The target is a putative ABC transporter permease protein of the FecCD family, from Pseudomonadota.

Target sequence: MVFKNHGSAVHNGQDCSSGYEFSENLLKNIAIQVKSSNFRKGKDWKAVMGGLPILISIDDEVFLRGVLSGEEKLNKDDVVIADVKLIQTIEQNKIVNNYRAVNVIEHKKSSQICTF

Starting antibody Fv, with the heavy and light chains each numbered sequentially: VH: QVQLTESGPGLVAPSQSLSITCTVSGFSLTIYAVHWVRQPPGKGLEWLVVIYYGGGTDYNSALKSRLSISKDNSKSQVFLKMNSLQTDDTAMYYCARGNEMSYWGQGTTLTVSS VL: DIELTQSPATLSVTPGDSVSLSCRASQSIDENLHWYQQKSHESPRLLIKYADLQESGIPSRFSGSGSGTDFTLSINSVETEDFGMYFCQQDYDESETFGGGTKLEIK

Computed backbone of the complex, before any changes:
Amino acid sequence: MVFKNHGSAVHNGQDCSSGYEFSENLLKNIAIQVKSSNFRKGKDWKAVMGGLPILISIDDEVFLRGVLSGEEKLNKDDVVIADVKLIQTIEQNKIVNNYRAVNVIEHKKSSQICTF
Amino acid sequence: QVQLTESGPGLVAPSQSLSITCTVSGFSLTIYAVHWVRQPPGKGLEWLVVIYYGGGTDYNSALKSRLSISKDNSKSQVFLKMNSLQTDDTAMYYCARGNEMSYWGQGTTLTVSS
Amino acid sequence: DIELTQSPATLSVTPGDSVSLSCRASQSIDENLHWYQQKSHESPRLLIKYADLQESGIPSRFSGSGSGTDFTLSINSVETEDFGMYFCQQDYDESETFGGGTKLEIK
Repeated sequence: MVFKNHGSAVHNGQDCSSGYEFSENLLKNIAIQVKSSNFRKGKDWKAVMGGLPILISIDDEVFLRGVLSGEEKLNKDDVVIADVKLIQTIEQNKIVNNYRAVNVIEHKKSSQICTF
Repeated sequence: QVQLTESGPGLVAPSQSLSITCTVSGFSLTIYAVHWVRQPPGKGLEWLVVIYYGGGTDYNSALKSRLSISKDNSKSQVFLKMNSLQTDDTAMYYCARGNEMSYWGQGTTLTVSS
Repeated sequence: DIELTQSPATLSVTPGDSVSLSCRASQSIDENLHWYQQKSHESPRLLIKYADLQESGIPSRFSGSGSGTDFTLSINSVETEDFGMYFCQQDYDESETFGGGTKLEIK
């Protein structure tokens, strides 16, 4: 039996070669440092999460529209605090991570981070 | 395993329309974008169009008036249509997975000839 | 559309040489530049994404660098399986583009 949970639980076994979703988790209040300055709809952002380079897409439409319109001034090395959906699939016996920022909570400018 | 397979008509007369299908397996169209890219014989790559996991699209600006893309997530299929074909649309047509095009199909040849 | 100019058009080398392939954008594309290899009669293969991020399974001799308008793909100690075409591609703009390619061939 295969089912999905919205918590941190993983699904019961699936074919490891399938590439279909293995688990889906919501990670709350995650700090993401932005490395790419291109924030177009539908594209991945180059970012760092907990020291790990990642690619992440933005599903927070209000925040994304603000960035694209220029109302939200997001620069390289700024930090975004967001809820992040982690979708894990299995491809060729390896776990593959897909990150999606679903709710942006806070935007911290890199110049303000340096004032600590 | 991740696979993409293109299928199309092979030979089409000028002024007709192209319809080709990318059938995918080993991944979900609700997670990954799919692109179409073509390559004329002996020439470089030309990007055509992308459909994102959420259904949004972006098109090659020079070809936008002749192109459309759609998908059926439940059938794991992506559809490309191109209108008003001419002989210089003769090419290998590829579909590719992901915003950074990490997996490619083997391609399908389209010849536009009278 | 953003034009990508690749140079040289052809690069003839002996296995064991180290080489650099150039891609120049007509405007700044930040780090939104990706590199592909295409061997004869094969589909393209992604090597480097976002200027310097190596794709999983790609040999460590391939590396990328650059930002803005000038980008480089470096191959440290070319091997016989590396000969073929190399393309850069940008996804900064809504209308994505490829460069014209660099052919890497045996001297």

All structures and binding effects described here are predicted by computation, and none has been measured.

## Variant 1: light N32G

Light Asn32, in CDR-L1, rests against target Asn38. With glycine in its place, the variant ranks about the same as the starting design, which remains the incumbent, the best design so far. Gly32 makes no steady contact. Elsewhere, light Ser56 gains a hydrogen bond to target Lys94, and heavy Asp58 loses its salt bridge to target Arg40. The asparagine's packing appears to contribute little in this setting.

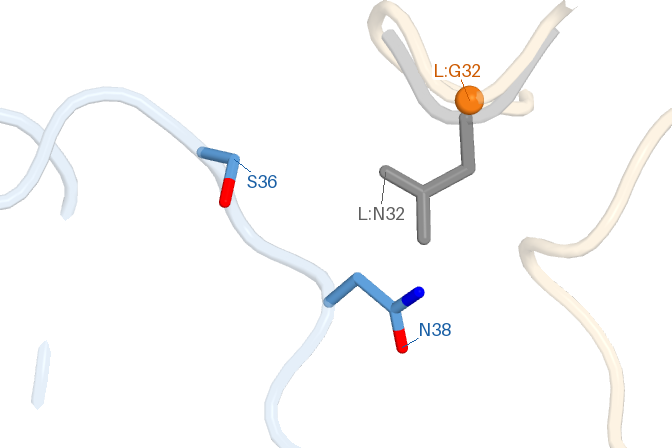
Light N32G beside target Ser36 and Asn38, with the old side chain gray, the new one orange and the target's residues blue. The close-ups each come from a single predicted structure, whose polar contacts are dashed; some don't hold up in repeat predictions, and the text doesn't count them.

## Variant 2: light L53G

Light Leu53, in CDR-L2, lies against target Lys46. Reducing it to glycine leaves computed binding essentially unchanged, and the incumbent stays. The contact disappears, as do the salt bridges from light Glu31 and Asp52 to that lysine, while light Ser56 again bonds to target Lys94. Either the lost contacts are worth little or the new bond offsets them.

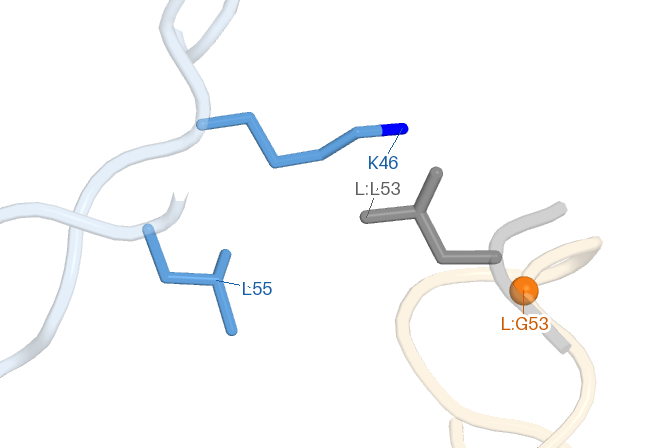
Light L53G near target Lys46 and Leu55.

## Variant 3: heavy Y52E and E100Q

Heavy Tyr52, in CDR-H2, covers target Gly42 and Lys43, while heavy Glu100, in CDR-H3, sits near the like charge of target Asp44. Changed to glutamate and glutamine respectively, they give a variant that ranks level with the incumbent and is not kept.

Heavy Glu52 packs against target Lys43 and forms a salt bridge with it, and heavy Gln100 hydrogen-bonds to target Asp44. Losses elsewhere may cancel these gains: heavy Val2, Asp58 and Asn99 give up contacts with target Glu91, Arg40 and Gly42, respectively.

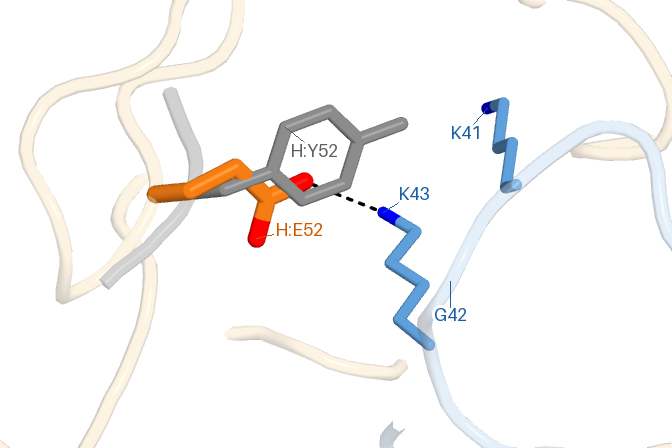
Heavy Y52E beside target Lys41, Gly42 and Lys43.

## Variant 4: heavy Y52D and G54D

Two aspartates enter CDR-H2, replacing heavy Tyr52, which lies on target Gly42 and Lys43, and heavy Gly54, which has no steady partner. Computed binding goes up, and the variant becomes the incumbent.

Heavy Asp52 rests against target Lys43, and heavy Asp54 forms a salt bridge with the same lysine, although it also approaches the negative charge of target Asp59. Heavy Tyr53 adds packing on target Lys43 and Ser57, and heavy Asp58 switches its salt bridge from target Arg40 to Lys41. An acidic loop plausibly complements this basic stretch of the target, though the credit cannot be divided between the mutations.

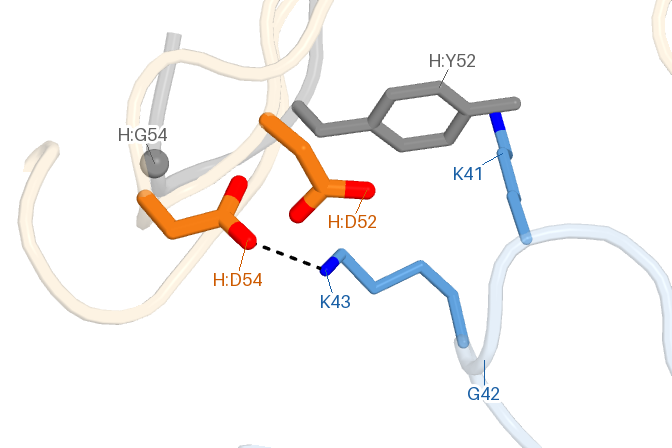
Heavy Y52D and G54D with target Lys41, Gly42 and Lys43.

## Variant 5: heavy Y53W

Heavy Tyr53, in CDR-H2, nestles among target Lys43, Ser57, Asp59 and Arg100 and hydrogen-bonds to the aspartate. Tryptophan here ranks worse, so tyrosine stays. The larger ring retains most of the packing but loses target Ser57 and the hydrogen bond, and salt bridges from heavy Asp58 and light Glu31 also lapse. The site probably favors the size and hydroxyl group of tyrosine over extra aromatic surface.

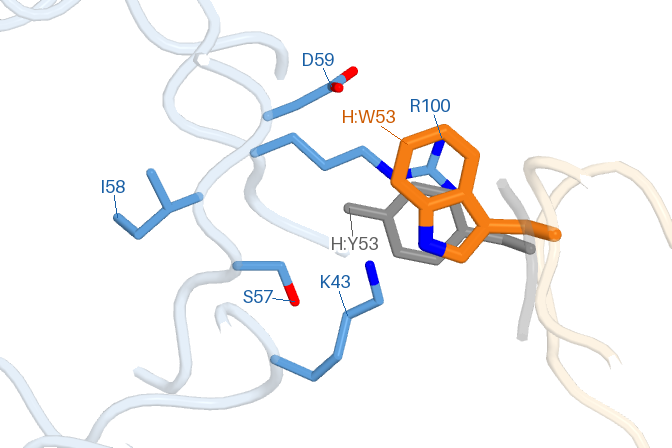
Heavy Y53W among target Lys43, Ser57, Asp59 and Arg100.

## Variant 6: heavy Y32W and light D93S

Heavy Tyr32, in CDR-H1, hydrogen-bonds to target Glu91 and Asn98, whereas light Asp93, in CDR-L3, only grazes target Arg40. Replacing them with tryptophan and serine is expected to help, and both mutations are carried forward.

Heavy Trp32 trades the hydrogen bonds for packing against target Val96, while light Ser93 is as peripheral as its predecessor. Covering a hydrophobic side chain on a target strand is a plausible source of the gain, but neither mutation is tested alone.

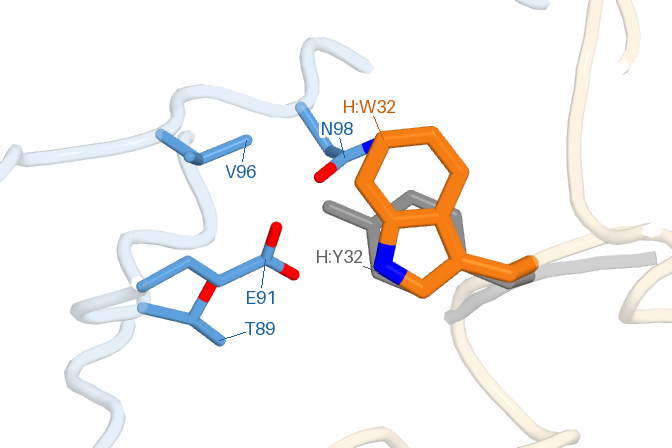
Heavy Y32W near target Thr89, Glu91, Val96 and Asn98.

## Variant 7: light S56Y

In the incumbent, light Ser56 of CDR-L2 hydrogen-bonds to target Lys94. A tyrosine there ranks about the same and is not adopted. It loses the bond and merely brushes target Gln92 and Lys94, which suggests that little depends on this position.

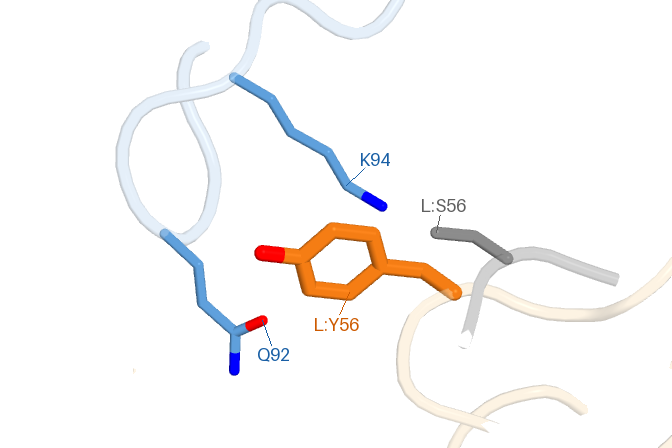
Light S56Y beside target Gln92 and Lys94.

## Variant 8: heavy E100Q

Heavy Glu100 has no steady target contact in the incumbent, and this time it alone changes to glutamine. The variant ranks higher and takes over as the incumbent.

Heavy Gln100 makes only glancing contact with target Asp44 and Leu55, while light Tyr50 gains a hydrogen bond to the backbone of that aspartate. The likely benefit is the removal of a negative charge near a target carboxylate with little change in shape. The same mutation brings no net gain in variant 3, so its value seems to depend on the surrounding residues.

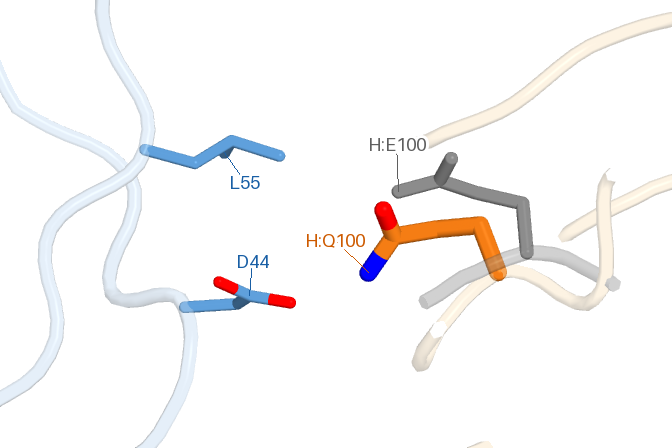
Heavy E100Q near target Asp44 and Leu55.

## Variant 9: light S56Y

Light Ser56, still hydrogen-bonded to target Lys94, is changed to tyrosine in the new incumbent. Computed binding holds steady, and serine is retained. The ring now lies against the lysine, so packing and hydrogen bonding appear roughly interchangeable here.

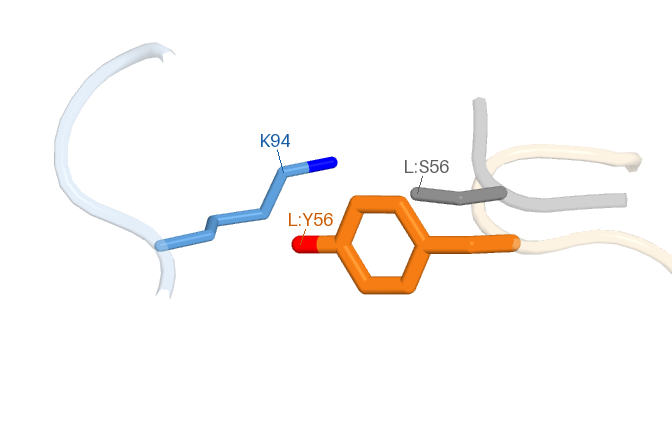
Light S56Y with target Lys94.

## Variant 10: heavy D52G

Heavy Asp52 rests against target Lys43, and mutation to glycine removes its side chain. The variant ranks far lower and is discarded.

Gly52 has no steady contact, and the antibody shifts on the target. Heavy Tyr53 loses its packing on target Lys43 and Ser57, and heavy Ile31 leaves target Asn98. New salt bridges to target Arg40, Lys41 and Lys46 do not compensate. A side chain at heavy position 52 probably helps hold CDR-H2 in register, a role that flexible glycine would fill poorly.

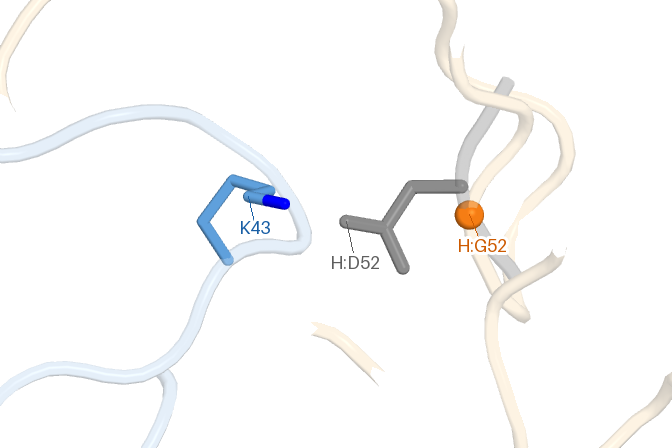
Heavy D52G beside target Lys43.

## Variant 11: heavy D52Y and light E96D

Heavy Asp52, lying against target Lys43, reverts to tyrosine, and light Glu96 of CDR-L3, salt-bridged to target Lys41, shortens to aspartate. Computed binding goes down sharply, and the incumbent stands.

Both new residues keep those contacts, and the only evident loss is the packing of heavy Ile31 on target Asn98, so the contacts do not explain the size of the drop. Less negative charge near the target's basic loop may contribute, as may the shorter reach of light Asp96.

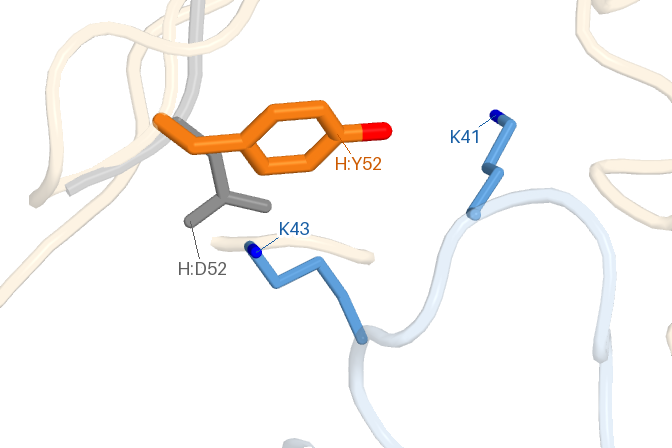
Heavy D52Y near target Lys41 and Lys43.

## Variant 12: heavy V34M and D52E, light E96Y

Heavy Val34 of CDR-H1, which has no steady target contact, becomes methionine. Heavy Asp52, against target Lys43, becomes glutamate, and light Glu96, paired with target Lys41, becomes tyrosine. The combination ranks better and is the new incumbent.

Heavy Met34 also lacks a steady contact, heavy Glu52 keeps an acid against target Lys43, and light Tyr96 exchanges the salt bridge for a hydrogen bond to target Arg40. The backbone of light Asp91 bonds to that arginine too, and light Glu31 and Asn32 gain contacts with target Lys46, although light Tyr50 loses its bond to target Asp44. A better-seated light chain may explain the gain, which cannot be assigned to any single mutation.

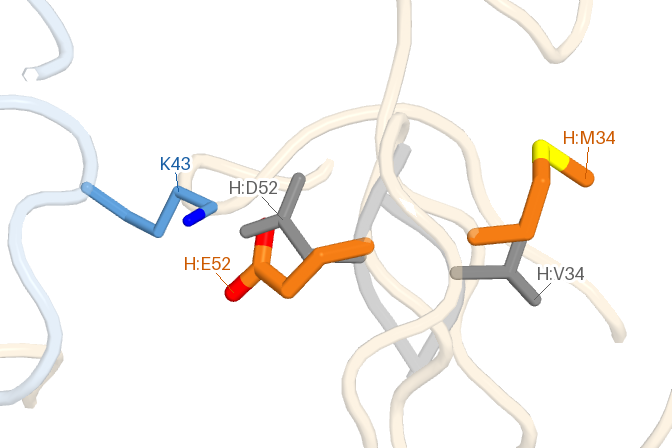
Heavy D52E and V34M, shown with target Lys43.

## Variant 13: light D30N and E94Y

Light Asp30, in CDR-L1, hydrogen-bonds to target Ser37, and light Glu94, in CDR-L3, lies along target Arg40. Substituting asparagine and tyrosine is expected to hurt, and neither is kept.

Light Asn30 preserves its bond, but light Tyr94 only skims target Arg40 and Lys41. Hydrogen bonds from light Asn32 to target Lys46 and from light Tyr92 to target Ser37 are lost. Removing two acids beside a basic surface probably weakens the attraction, though their separate shares are unknown.

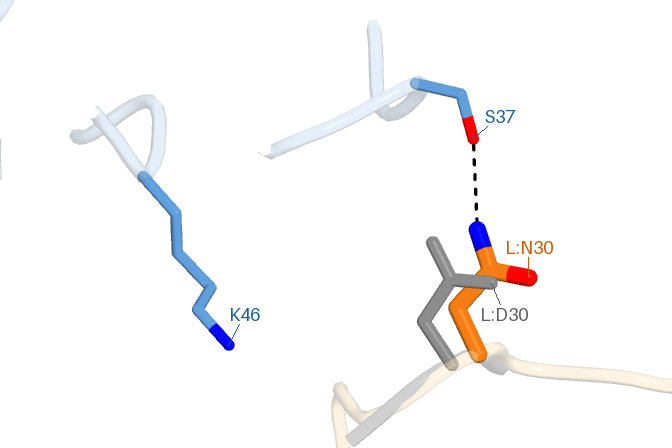
Light D30N near target Ser37 and Lys46.

## Variant 14: heavy G26L

Heavy Gly26, in CDR-H1, makes faint contact with target Ser18, Tyr20 and Glu91. Leucine here leaves the ranking much as it is, and the incumbent is unchanged. The new hydrogen bond to target Ser18 runs from backbone to backbone, so the added side chain seems to find no useful surface.

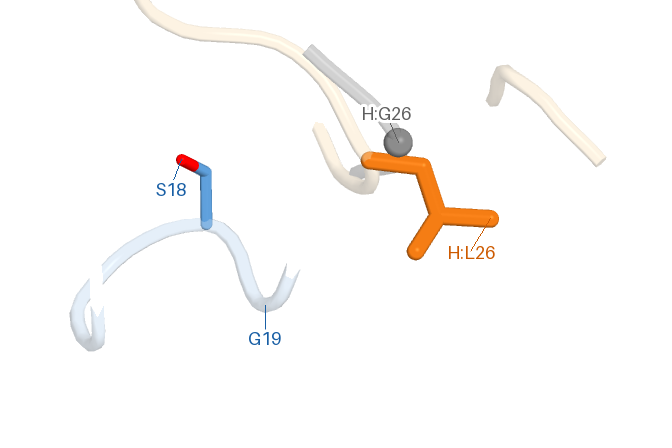
Heavy G26L beside target Ser18 and Gly19.

## Variant 15: heavy I31L

Heavy Ile31, in CDR-H1, sits against target Ile87 and Asn98. Its isomer leucine is expected neither to help nor to hurt, and isoleucine stays. Leu31 still packs against target Ile87 and now meets target Asn98 through a backbone hydrogen bond. Either aliphatic shape appears to serve.

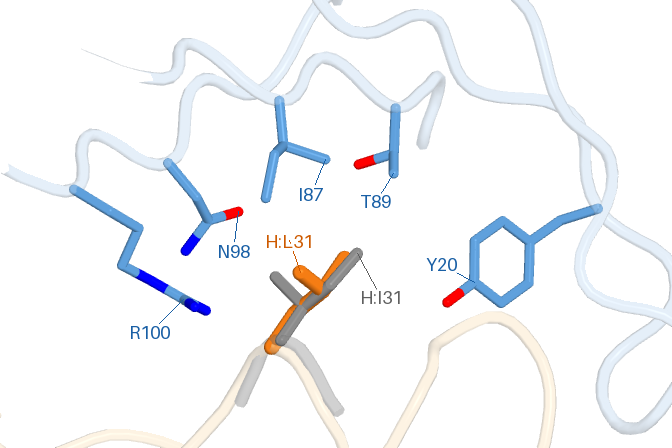
Heavy I31L among target Tyr20, Ile87, Thr89, Asn98 and Arg100.

## Variant 16: heavy Y53R and N99T

Heavy Tyr53 contacts target Lys43, Ser57, Asp59 and Arg100, and heavy Asn99, in CDR-H3, hydrogen-bonds to target Asp44. With arginine and threonine in their places, the variant ranks far worse and is dropped.

The antibody can no longer be placed reliably on the target, so no new contacts can be described. Arginine may be repelled by target Lys43 and Arg100, and threonine may fail to reach target Asp44, but either mutation or both could be responsible.

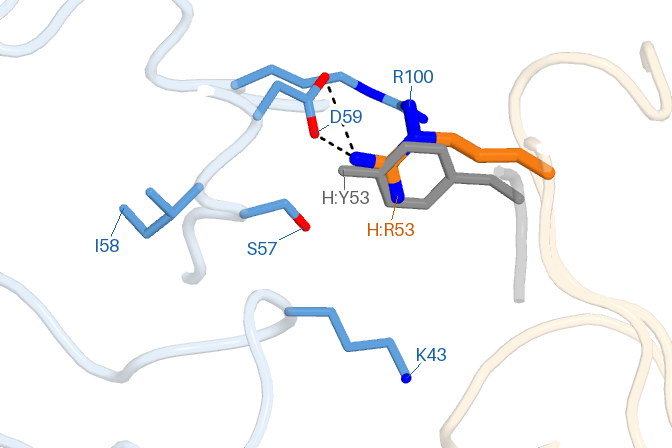
Heavy Y53R with target Lys43, Ser57, Asp59 and Arg100.

## Variant 17: light Y96D

Light Tyr96 hydrogen-bonds to target Arg40. When it becomes aspartate, computed binding goes down, so tyrosine is retained.

Light Asp96 forms a salt bridge with target Lys41, and light Tyr50 regains its bond to target Asp44, but the contacts acquired by light Glu31, Asn32 and Asp91 in variant 12 vanish. This suggests that tyrosine supports a wider light-chain network that is worth more than the ion pair.

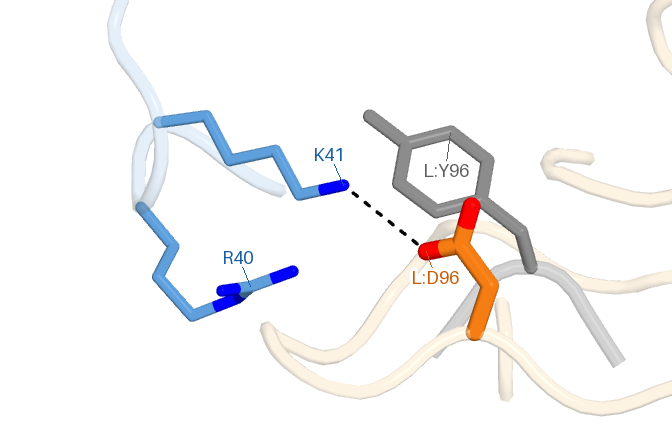
Light Y96D beside target Arg40 and Lys41.

## The final design

The best design is variant 12, which ranks far higher than the start and has a confidently predicted interface. It carries heavy Y32W, V34M, Y52E, G54D and E100Q, together with light D93S and E96Y.

Final sequence: VH: QVQLTESGPGLVAPSQSLSITCTVSGFSLTIWAMHWVRQPPGKGLEWLVVIEYDGGTDYNSALKSRLSISKDNSKSQVFLKMNSLQTDDTAMYYCARGNQMSYWGQGTTLTVSS VL: DIELTQSPATLSVTPGDSVSLSCRASQSIDENLHWYQQKSHESPRLLIKYADLQESGIPSRFSGSGSGTDFTLSINSVETEDFGMYFCQQDYSESYTFGGGTKLEIK

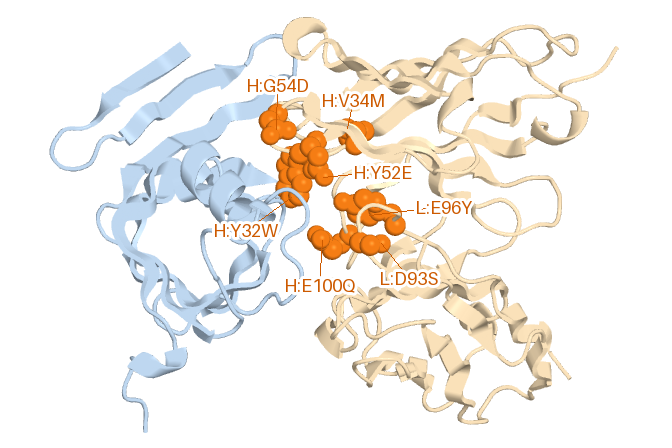
The whole final complex, with the target pale blue, the binder pale orange and the side chains that differ from the start as orange spheres.

The predictions favor a binder that meets the target's basic loop of Arg40, Lys41 and Lys43 with acidic side chains, here at heavy positions 52, 54 and 58 and light position 94. Both aspartate and glutamate appear at heavy position 52 in improved variants. Charge alone is not enough, however: light position 96 does better with a tyrosine bonded to target Arg40 than with a salt-bridging aspartate.

Along the target's strands, the favored arrangement has heavy Tyr53 packed against and bonded to target Asp59, an aliphatic residue at heavy position 31 on target Ile87, and heavy Trp32 on target Val96, though the last is tested only in a pair. Near target Asp44, neutral amides at heavy positions 99 and 100 fit well. The salt bridge from heavy Arg97 to target Glu91 and the packing of light Tyr50 on target Lys46 and Leu55 are present at both start and finish, but their importance is untested.

The predictions argue against glycine at heavy position 52, tryptophan at heavy position 53, glutamate at heavy position 100 and aspartate at light position 96. They also disfavor heavy D52Y with light E96D, heavy Y53R with N99T, and light D30N with E94Y. The mutations tried at heavy position 26 and light positions 32, 53 and 56 make little difference to computed binding.